A leucine on one of the target's helices sits in the middle of this site, with acidic side chains nearby and a stretch of beta strand alongside. The target is the ribonuclease E inhibitor RraB from Gracilimonas (possibly just one domain of it), and the binder is a 115-residue nanobody. The structures and binding effects here may be plausible, but all are computed and none is measured.

Target: MSRPKEIDAKVVEHIIRFGGDIDKEKPVDFFFYFPTEYAASQVEVKLLNLGFSTDLHYLDKNKKWSLSANKIMKISTDRIYELGLWFNKIAEEQGGEYDGWGAPI

Starting nanobody: EVQLVESGGGLVQTGDSLRLSCAASGSLSSNYAMAWFRQAPGKQRELVARVNNSGKALYADFAKVRFTISRDTAKQTVYLQMSSLRPEDTAVYYCAVFVKNRLYWGQGTQVTVSS

Computed backbone of the complex, before any changes:
């Protein structure tokens, strides 16, 4: 499932409107779900290669592996959109999904 | 501020073993991960292995069988035991620490594997 660019733009506008300085680096989180630990670990290696910290844990209720990636980075609509396209691709290659991103205001 | 010092690299022959170590100086928070990366000439730097805060290891596919990562939390030190070395393992090996959202790098230690 691809993530529309206008959704990311709205989240960036929210960060700016409520006191975010888009020119400063912020901690940003990206969220993934996978059917197996192996699938998640394949994406985890790629995320670590890009300098993200990662956390992986199993969600018993959902029977899915939850992977989060985080990094201090500048936030822009274009950067988030391009990462999202790539994140969708690498997640789908492993039978998982990229579920979006977040950053503090 | 964190500084990382790698050691244990050198010139060895195909089939040999080496153990790399890396000590982190400075105050680390209670939640950090340590890792080894490597970079061969003309190639992108790539993960070898990461050990997280709970001690669980993650390996790149090429490293799963021949390499073992471990840590000594008391000394803020990470080790990489490399076995059955091959010429394609020739690279500069870098220690890394992930502290929350920051990534710190060592200066690297050269490993050269001759045929």
């Amino acid at each position: 499932m691809s993530r529309p660019k206008e959704i990311d733009a709205k989240v960036v506008e929210h960060i700016i409107r409520f006191g975010g300085d888009i020119d400063k680096e912020k901690p940003v989180d990206f969220f993934f779900y996978f059917p197996t630990e192996y699938a998640a670990s394949q994406v985890e290696v790629k995320l670590l290669n890009l300098g993200f910290s990662t956390d992986l844990h199993y969600l018993d209720k959902n029977k899915k592996w939850s992977l989060s990636a985080n990094k201090i980075m500048k936030i822009s609509t274009d950067r988030i959109y391009e990462l999202g396209l790539w994140f969708n691709k690498i997640a789908e290659e492993q039978g998982g999904e990229y579920d979006g991103w977040g950053a503090p205001i | 501020e964190v500084q990382l010092v790698e050691s244990g690299g050198g010139l060895v022959q195909t089939g040999d073993s080496l153990r790399l170590s890396c000590a982190a100086s400075g105050s680390l928070s209670s939640n950090y991960a340590m890792a080894w990366f490597r970079q061969a000439p003309g190639k992108q730097r790539e993960l070898v292995a990461r050990v997280n805060n709970s001690g669980k290891a993650l390996y790149a596919d090429f490293a799963k069988v021949r390499f073992t990562i471990s840590r000594d939390t008391a000394k803020q030190t990470v080790y990489l035991q490399m076995s059955s070395l091959r010429p394609e393992d020739t690279a500069v090996y870098y220690c890394a620490v992930f502290v929350k959202n920051r990534l710190y790098w060592g200066q690297g230690t050269q490993v050269t594997v001759s045929s």

Numbering runs sequentially along each chain, not by an antibody scheme, and every mutation is in the nanobody. That central leucine is the target's Leu48. In the starting model it is surrounded by the binder's framework residues Phe37 and Leu47, Arg50 of CDR2 and Phe98 of CDR3. The starting design is the first running best.

Trial 1, p.Arg50Tyr + p.Asn101Leu, scores far below the start. Arg50 normally forms a salt bridge with target Glu44, hydrogen bonds to Thr54 and leans on Leu48, while Asn101 in CDR3 rests against target Pro27 and Ile72. The variant cannot be placed reliably. Tyrosine cannot make that salt bridge, but either mutation could be responsible.

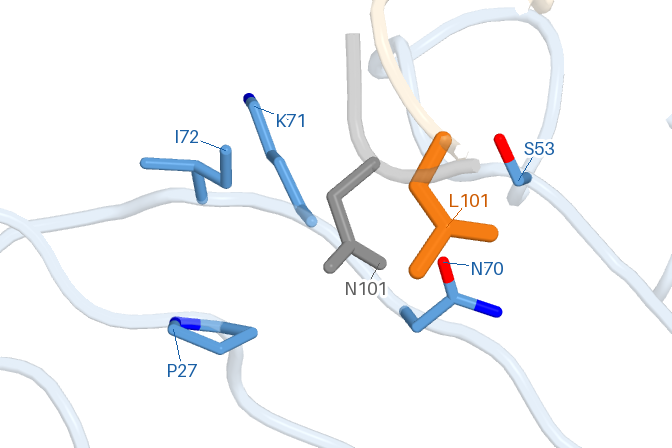
The p.Asn101Leu mutation overlaid on the earlier pose near Pro27, Asn70 and Ile72, with the old side chain gray, the new one orange and target residues blue. The close-ups each come from a single predicted structure, whose polar contacts are dashed; only those that persist from model to model count as bonds in the text.

Trial 2, p.Leu58His + p.Asn101Ser, is predicted to impair binding severely. Leu58 in CDR2 lies along the target helix at Ser41, Glu44 and Val45, where a polar ring may fit less well than leucine. With no dependable model of the complex, this pair alone cannot assign the blame.

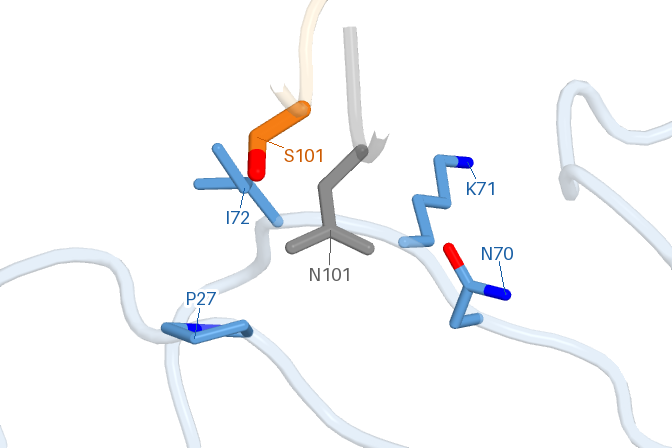
The p.Asn101Ser mutation overlaid on the earlier pose beside target Pro27, Asn70, Lys71 and Ile72.

Trial 3, p.Val99Thr, is strongly disfavored by the calculation. Val99 in CDR3 has no consistent contact with the target, yet swapping a methyl for a hydroxyl leaves the pose uncertain. The contacts do not explain this; perhaps the valine supports the loop's shape.

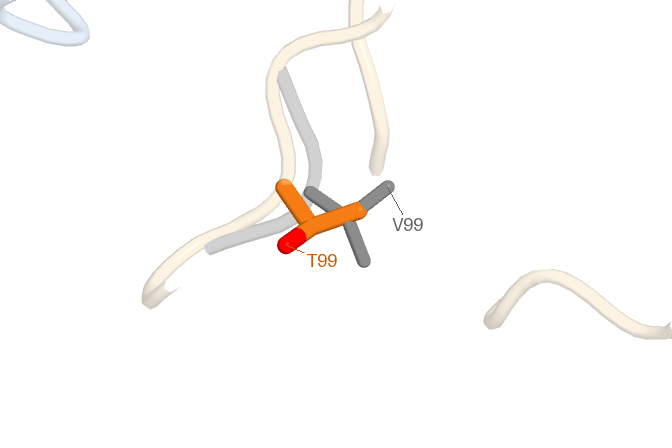
The p.Val99Thr mutation overlaid on the earlier pose, with no target residue near enough to draw.

In trial 4, p.Leu103Val, predicted affinity decreases sharply. Leu103 in CDR3 covers target Gly51, whose lack of a side chain lets a neighbor approach the backbone. No reliable pose emerges, and the shorter valine may simply not reach.

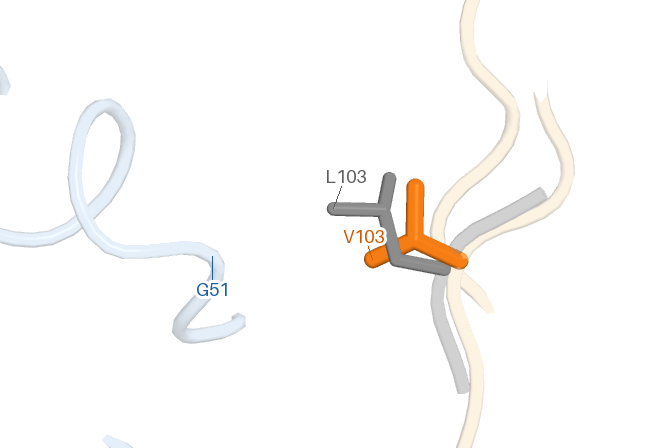
The p.Leu103Val mutation overlaid on the earlier pose next to target Gly51.

Trial 5, p.Leu103Lys, scores far below the running best, and its placement is also unresolved. Lysine has the length but brings a charge. Taken with valine, this suggests that the spot over target Gly51 suits a side chain with both reach and nonpolar character.

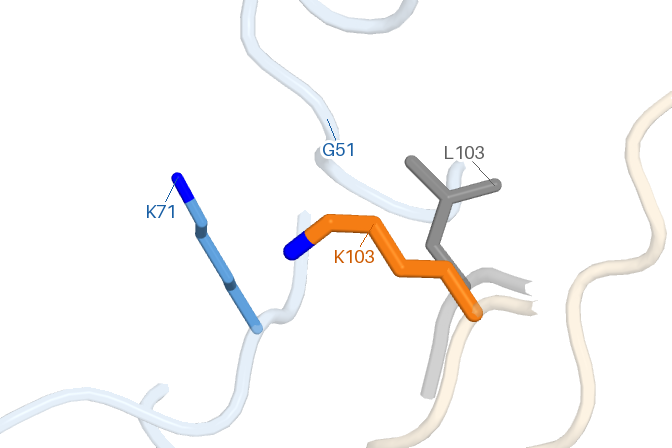
The p.Leu103Lys mutation overlaid on the earlier pose near target Gly51 and Lys71.

Trial 6, p.Asn101Ser, is predicted to improve binding and becomes the running best. Serine gives up target Pro27 but keeps Ile72, touches Lys71 and hydrogen bonds to Asn70. That apparently outweighs the loss of a hydrogen bond from the binder's Lys100 backbone to target Ser53. It also points to p.Leu58His as the problem in trial 2.

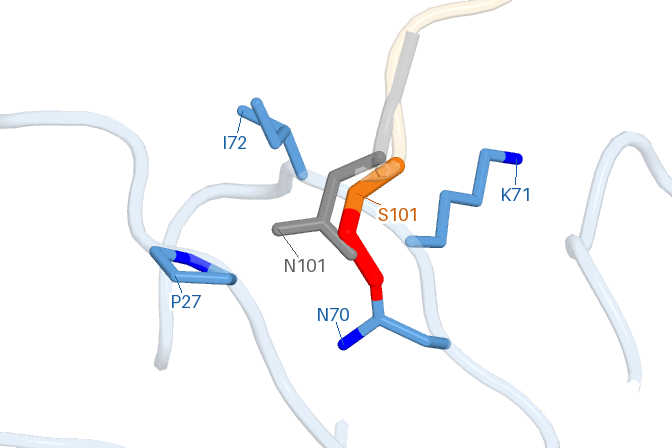
The p.Asn101Ser mutation with target Pro27, Asn70, Lys71 and Ile72.

Trial 7 applies p.Val99Thr to the Ser101 design, and predicted affinity decreases steeply. Once more a residue without a regular target contact is changed and the complex cannot be modelled with confidence. Serine two positions away does not make threonine acceptable.

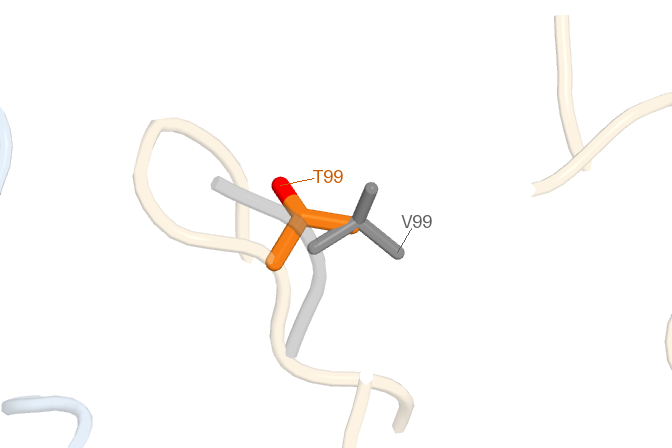
The p.Val99Thr mutation overlaid on the earlier pose, with no target residue in drawing range.

Trial 8, p.Ala33Gln + p.Phe98Val, is predicted to diminish binding greatly. Ala33 in CDR1 does not consistently reach the target, whereas Phe98 spreads across target Leu48, Phe52 and Ser53. Valine would cover less of that patch, but the pose is undetermined and the two effects are entangled.

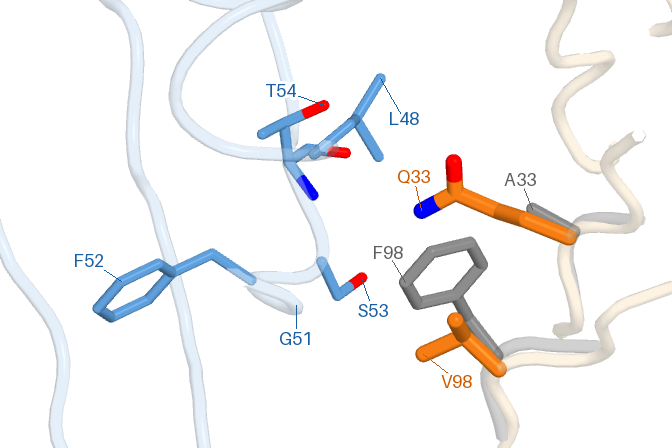
The p.Ala33Gln + p.Phe98Val pair overlaid on the earlier pose near target Leu48, Phe52, Ser53 and Thr54.

Trial 9, p.Ala33Gln alone, scores far below the running best. Alanine has no steady contact to lose, and glutamine yields no trustworthy pose, so the contacts offer no reason. Since this mutation is damaging enough by itself here, trial 8 says little about Val98.

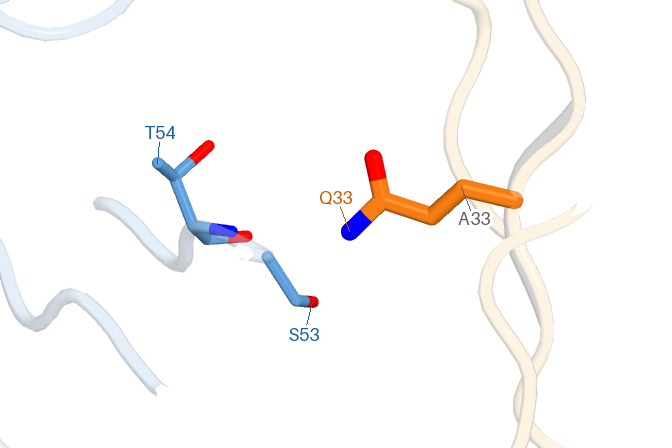
The p.Ala33Gln mutation overlaid on the earlier pose beside target Ser53 and Thr54.

Trial 10, p.Arg50Ser, is heavily disfavored by the calculation. Arginine serves target Glu44, Leu48 and Thr54 at once, using its charged tip and long aliphatic stem. Serine has neither, which probably explains why no convincing complex is found.

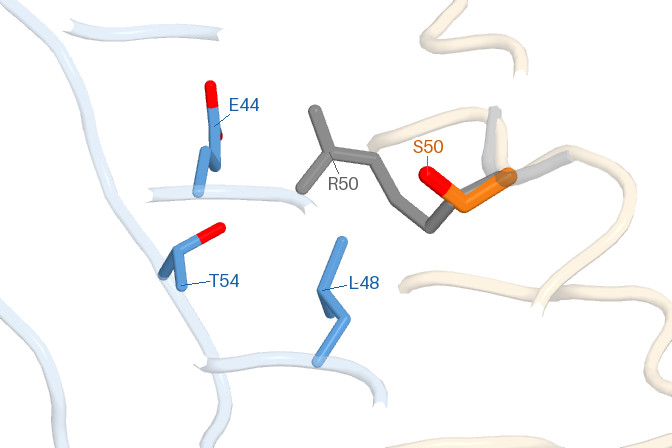
The p.Arg50Ser mutation overlaid on the earlier pose with target Glu44, Leu48 and Thr54.

Trial 11, p.Tyr59Asn, is predicted to impair binding badly. Tyr59 in CDR2 only grazes target Val45, and the asparagine variant has no settled pose. So faint a contact hardly accounts for the drop; the ring may instead brace the nanobody's own structure.

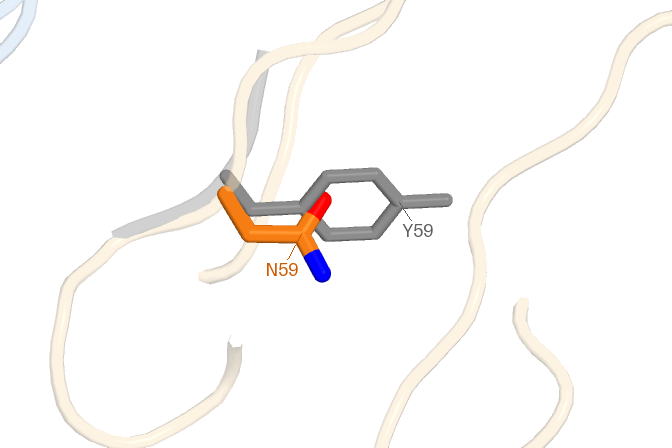
The p.Tyr59Asn mutation, with no target residue close enough to show.

With trial 12, p.Arg50His + p.Phe98Met, predicted affinity decreases drastically. Both original residues touch target Leu48. Histidine is shorter than arginine and mostly neutral, making it a doubtful partner for Glu44, and methionine lacks the flat ring. The docking is unreliable, and neither mutation is tested separately.

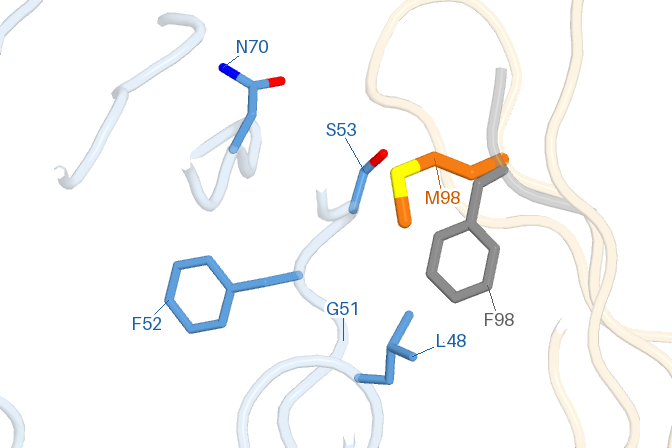
The p.Phe98Met mutation overlaid on the earlier pose near target Leu48, Phe52 and Ser53.

Trial 13, p.Ser101Arg, is predicted to boost binding and is carried forward. Serine's hydrogen bond to target Asn70 goes, but arginine lies across Pro27, Asn70, Lys71 and Ile72, forms a salt bridge with Asp29 and makes a backbone-to-backbone hydrogen bond with Ile72. The binder's Arg102 also gains a salt bridge with target Glu25. A long, positive side chain seems well suited to this acidic edge of the site.

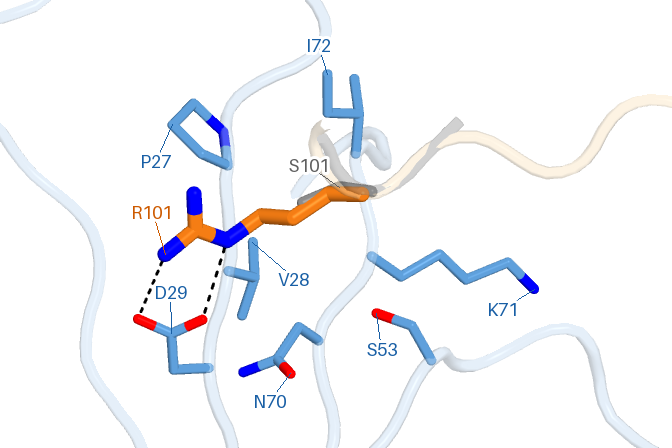
The p.Ser101Arg mutation with target Pro27, Asp29, Asn70, Lys71 and Ile72.

Trial 14, p.Ala33Gln + p.Ala57Thr, scores above the Arg101 design, and both mutations join the running best. Gln33 now hydrogen bonds to the backbone of target Thr54, which alanine's methyl cannot do. Position 57 in CDR2 has no lasting target contact before or after. The reversal from trial 9 could reflect Arg101, Thr57 or both, so glutamine cannot take sole credit.

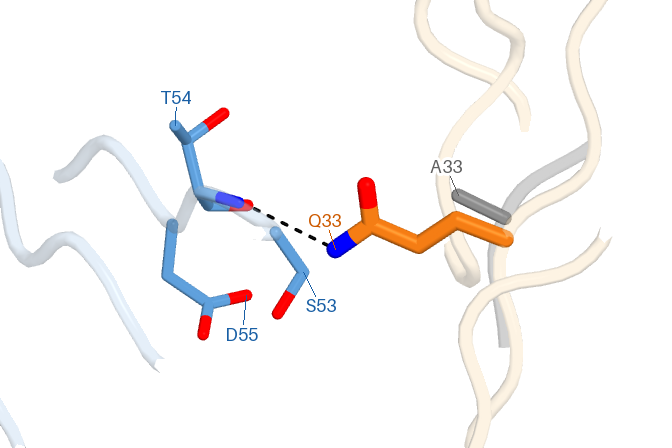
The p.Ala33Gln mutation beside target Ser53, Thr54 and Asp55.

Trial 15, p.Asn53Phe + p.Arg101Thr, is predicted to diminish binding substantially. Thr101 still touches target Asn70, Lys71 and Ile72, but loses Pro27, the Asp29 salt bridge and the backbone hydrogen bond. The binder's Arg102 lets go of Glu25, although its Gln33 gains a hydrogen bond to target Ser53. Binder position 53 in CDR2 makes no steady contact either way, though an indirect cost from phenylalanine remains possible.

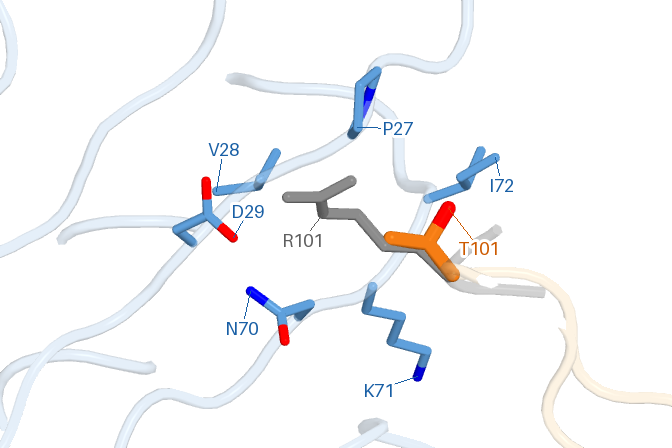
The p.Arg101Thr mutation with target Pro27, Asp29, Asn70, Lys71 and Ile72.

Trial 16, p.Lys100His + p.Arg101Ala, scores below the running best. Position 100 just brushes target Ile72 as either residue. Ala101 keeps the backbone hydrogen bond to Ile72 and contact with Asn70 and Lys71, and the binder's Gln33 again picks up target Ser53. The salt bridges to Asp29 and Glu25 both disappear, a likely cause, although histidine's share is unknown.

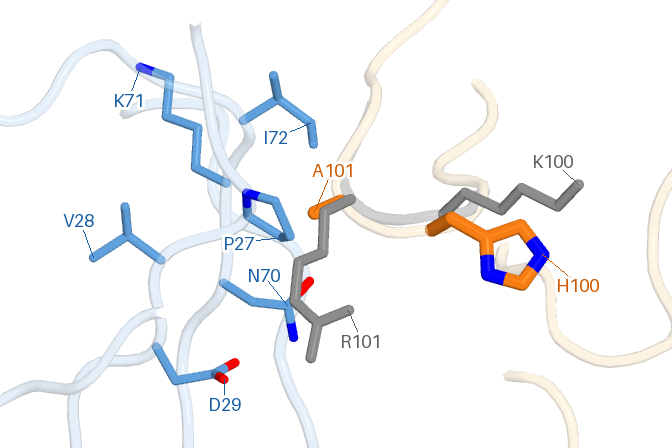
The p.Lys100His + p.Arg101Ala pair near target Pro27, Asp29, Asn70 and Ile72.

The best design overall comes from trial 14 and carries p.Ala33Gln + p.Ala57Thr + p.Asn101Arg relative to the start. It scores far above the starting nanobody, with a confidently predicted interface.

Final nanobody: EVQLVESGGGLVQTGDSLRLSCAASGSLSSNYQMAWFRQAPGKQRELVARVNNSGKTLYADFAKVRFTISRDTAKQTVYLQMSSLRPEDTAVYYCAVFVKRRLYWGQGTQVTVSS

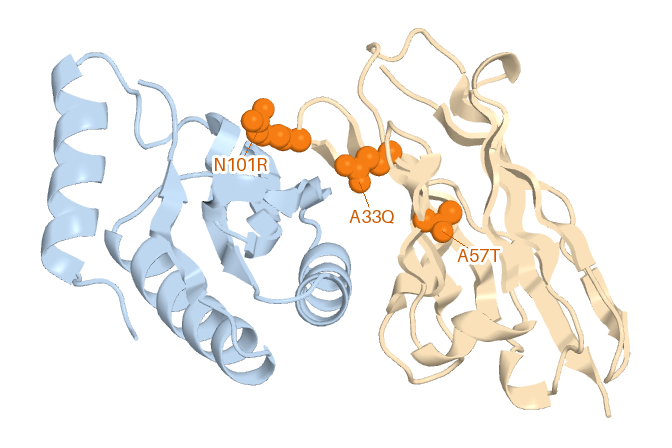
The whole final complex, with the target pale blue, the binder pale orange and side chains that differ from the start as orange spheres.

For this target, the predictions favor a nonpolar center flanked by positive charges. The binder's Phe37, Leu47 and Phe98 enclose target Leu48, with leucines at 58 against the helix and at 103 over Gly51. Long basic side chains meet the target's acids: Arg50 with Glu44, Lys56 with Glu37, Arg101 with Asp29 and Arg102 with Glu25. Of these, only positions 50 and 101 are varied, so the other pairings rest on the model alone. Gln33 adds a hydrogen bond to the target backbone, but is favored only in the design that also has Thr57 and Arg101.

The calculations argue against shortening Arg50 or Arg101, putting histidine at 58, or using valine or lysine at 103. They also favor keeping Val99 and Tyr59, even though neither makes much contact with the target.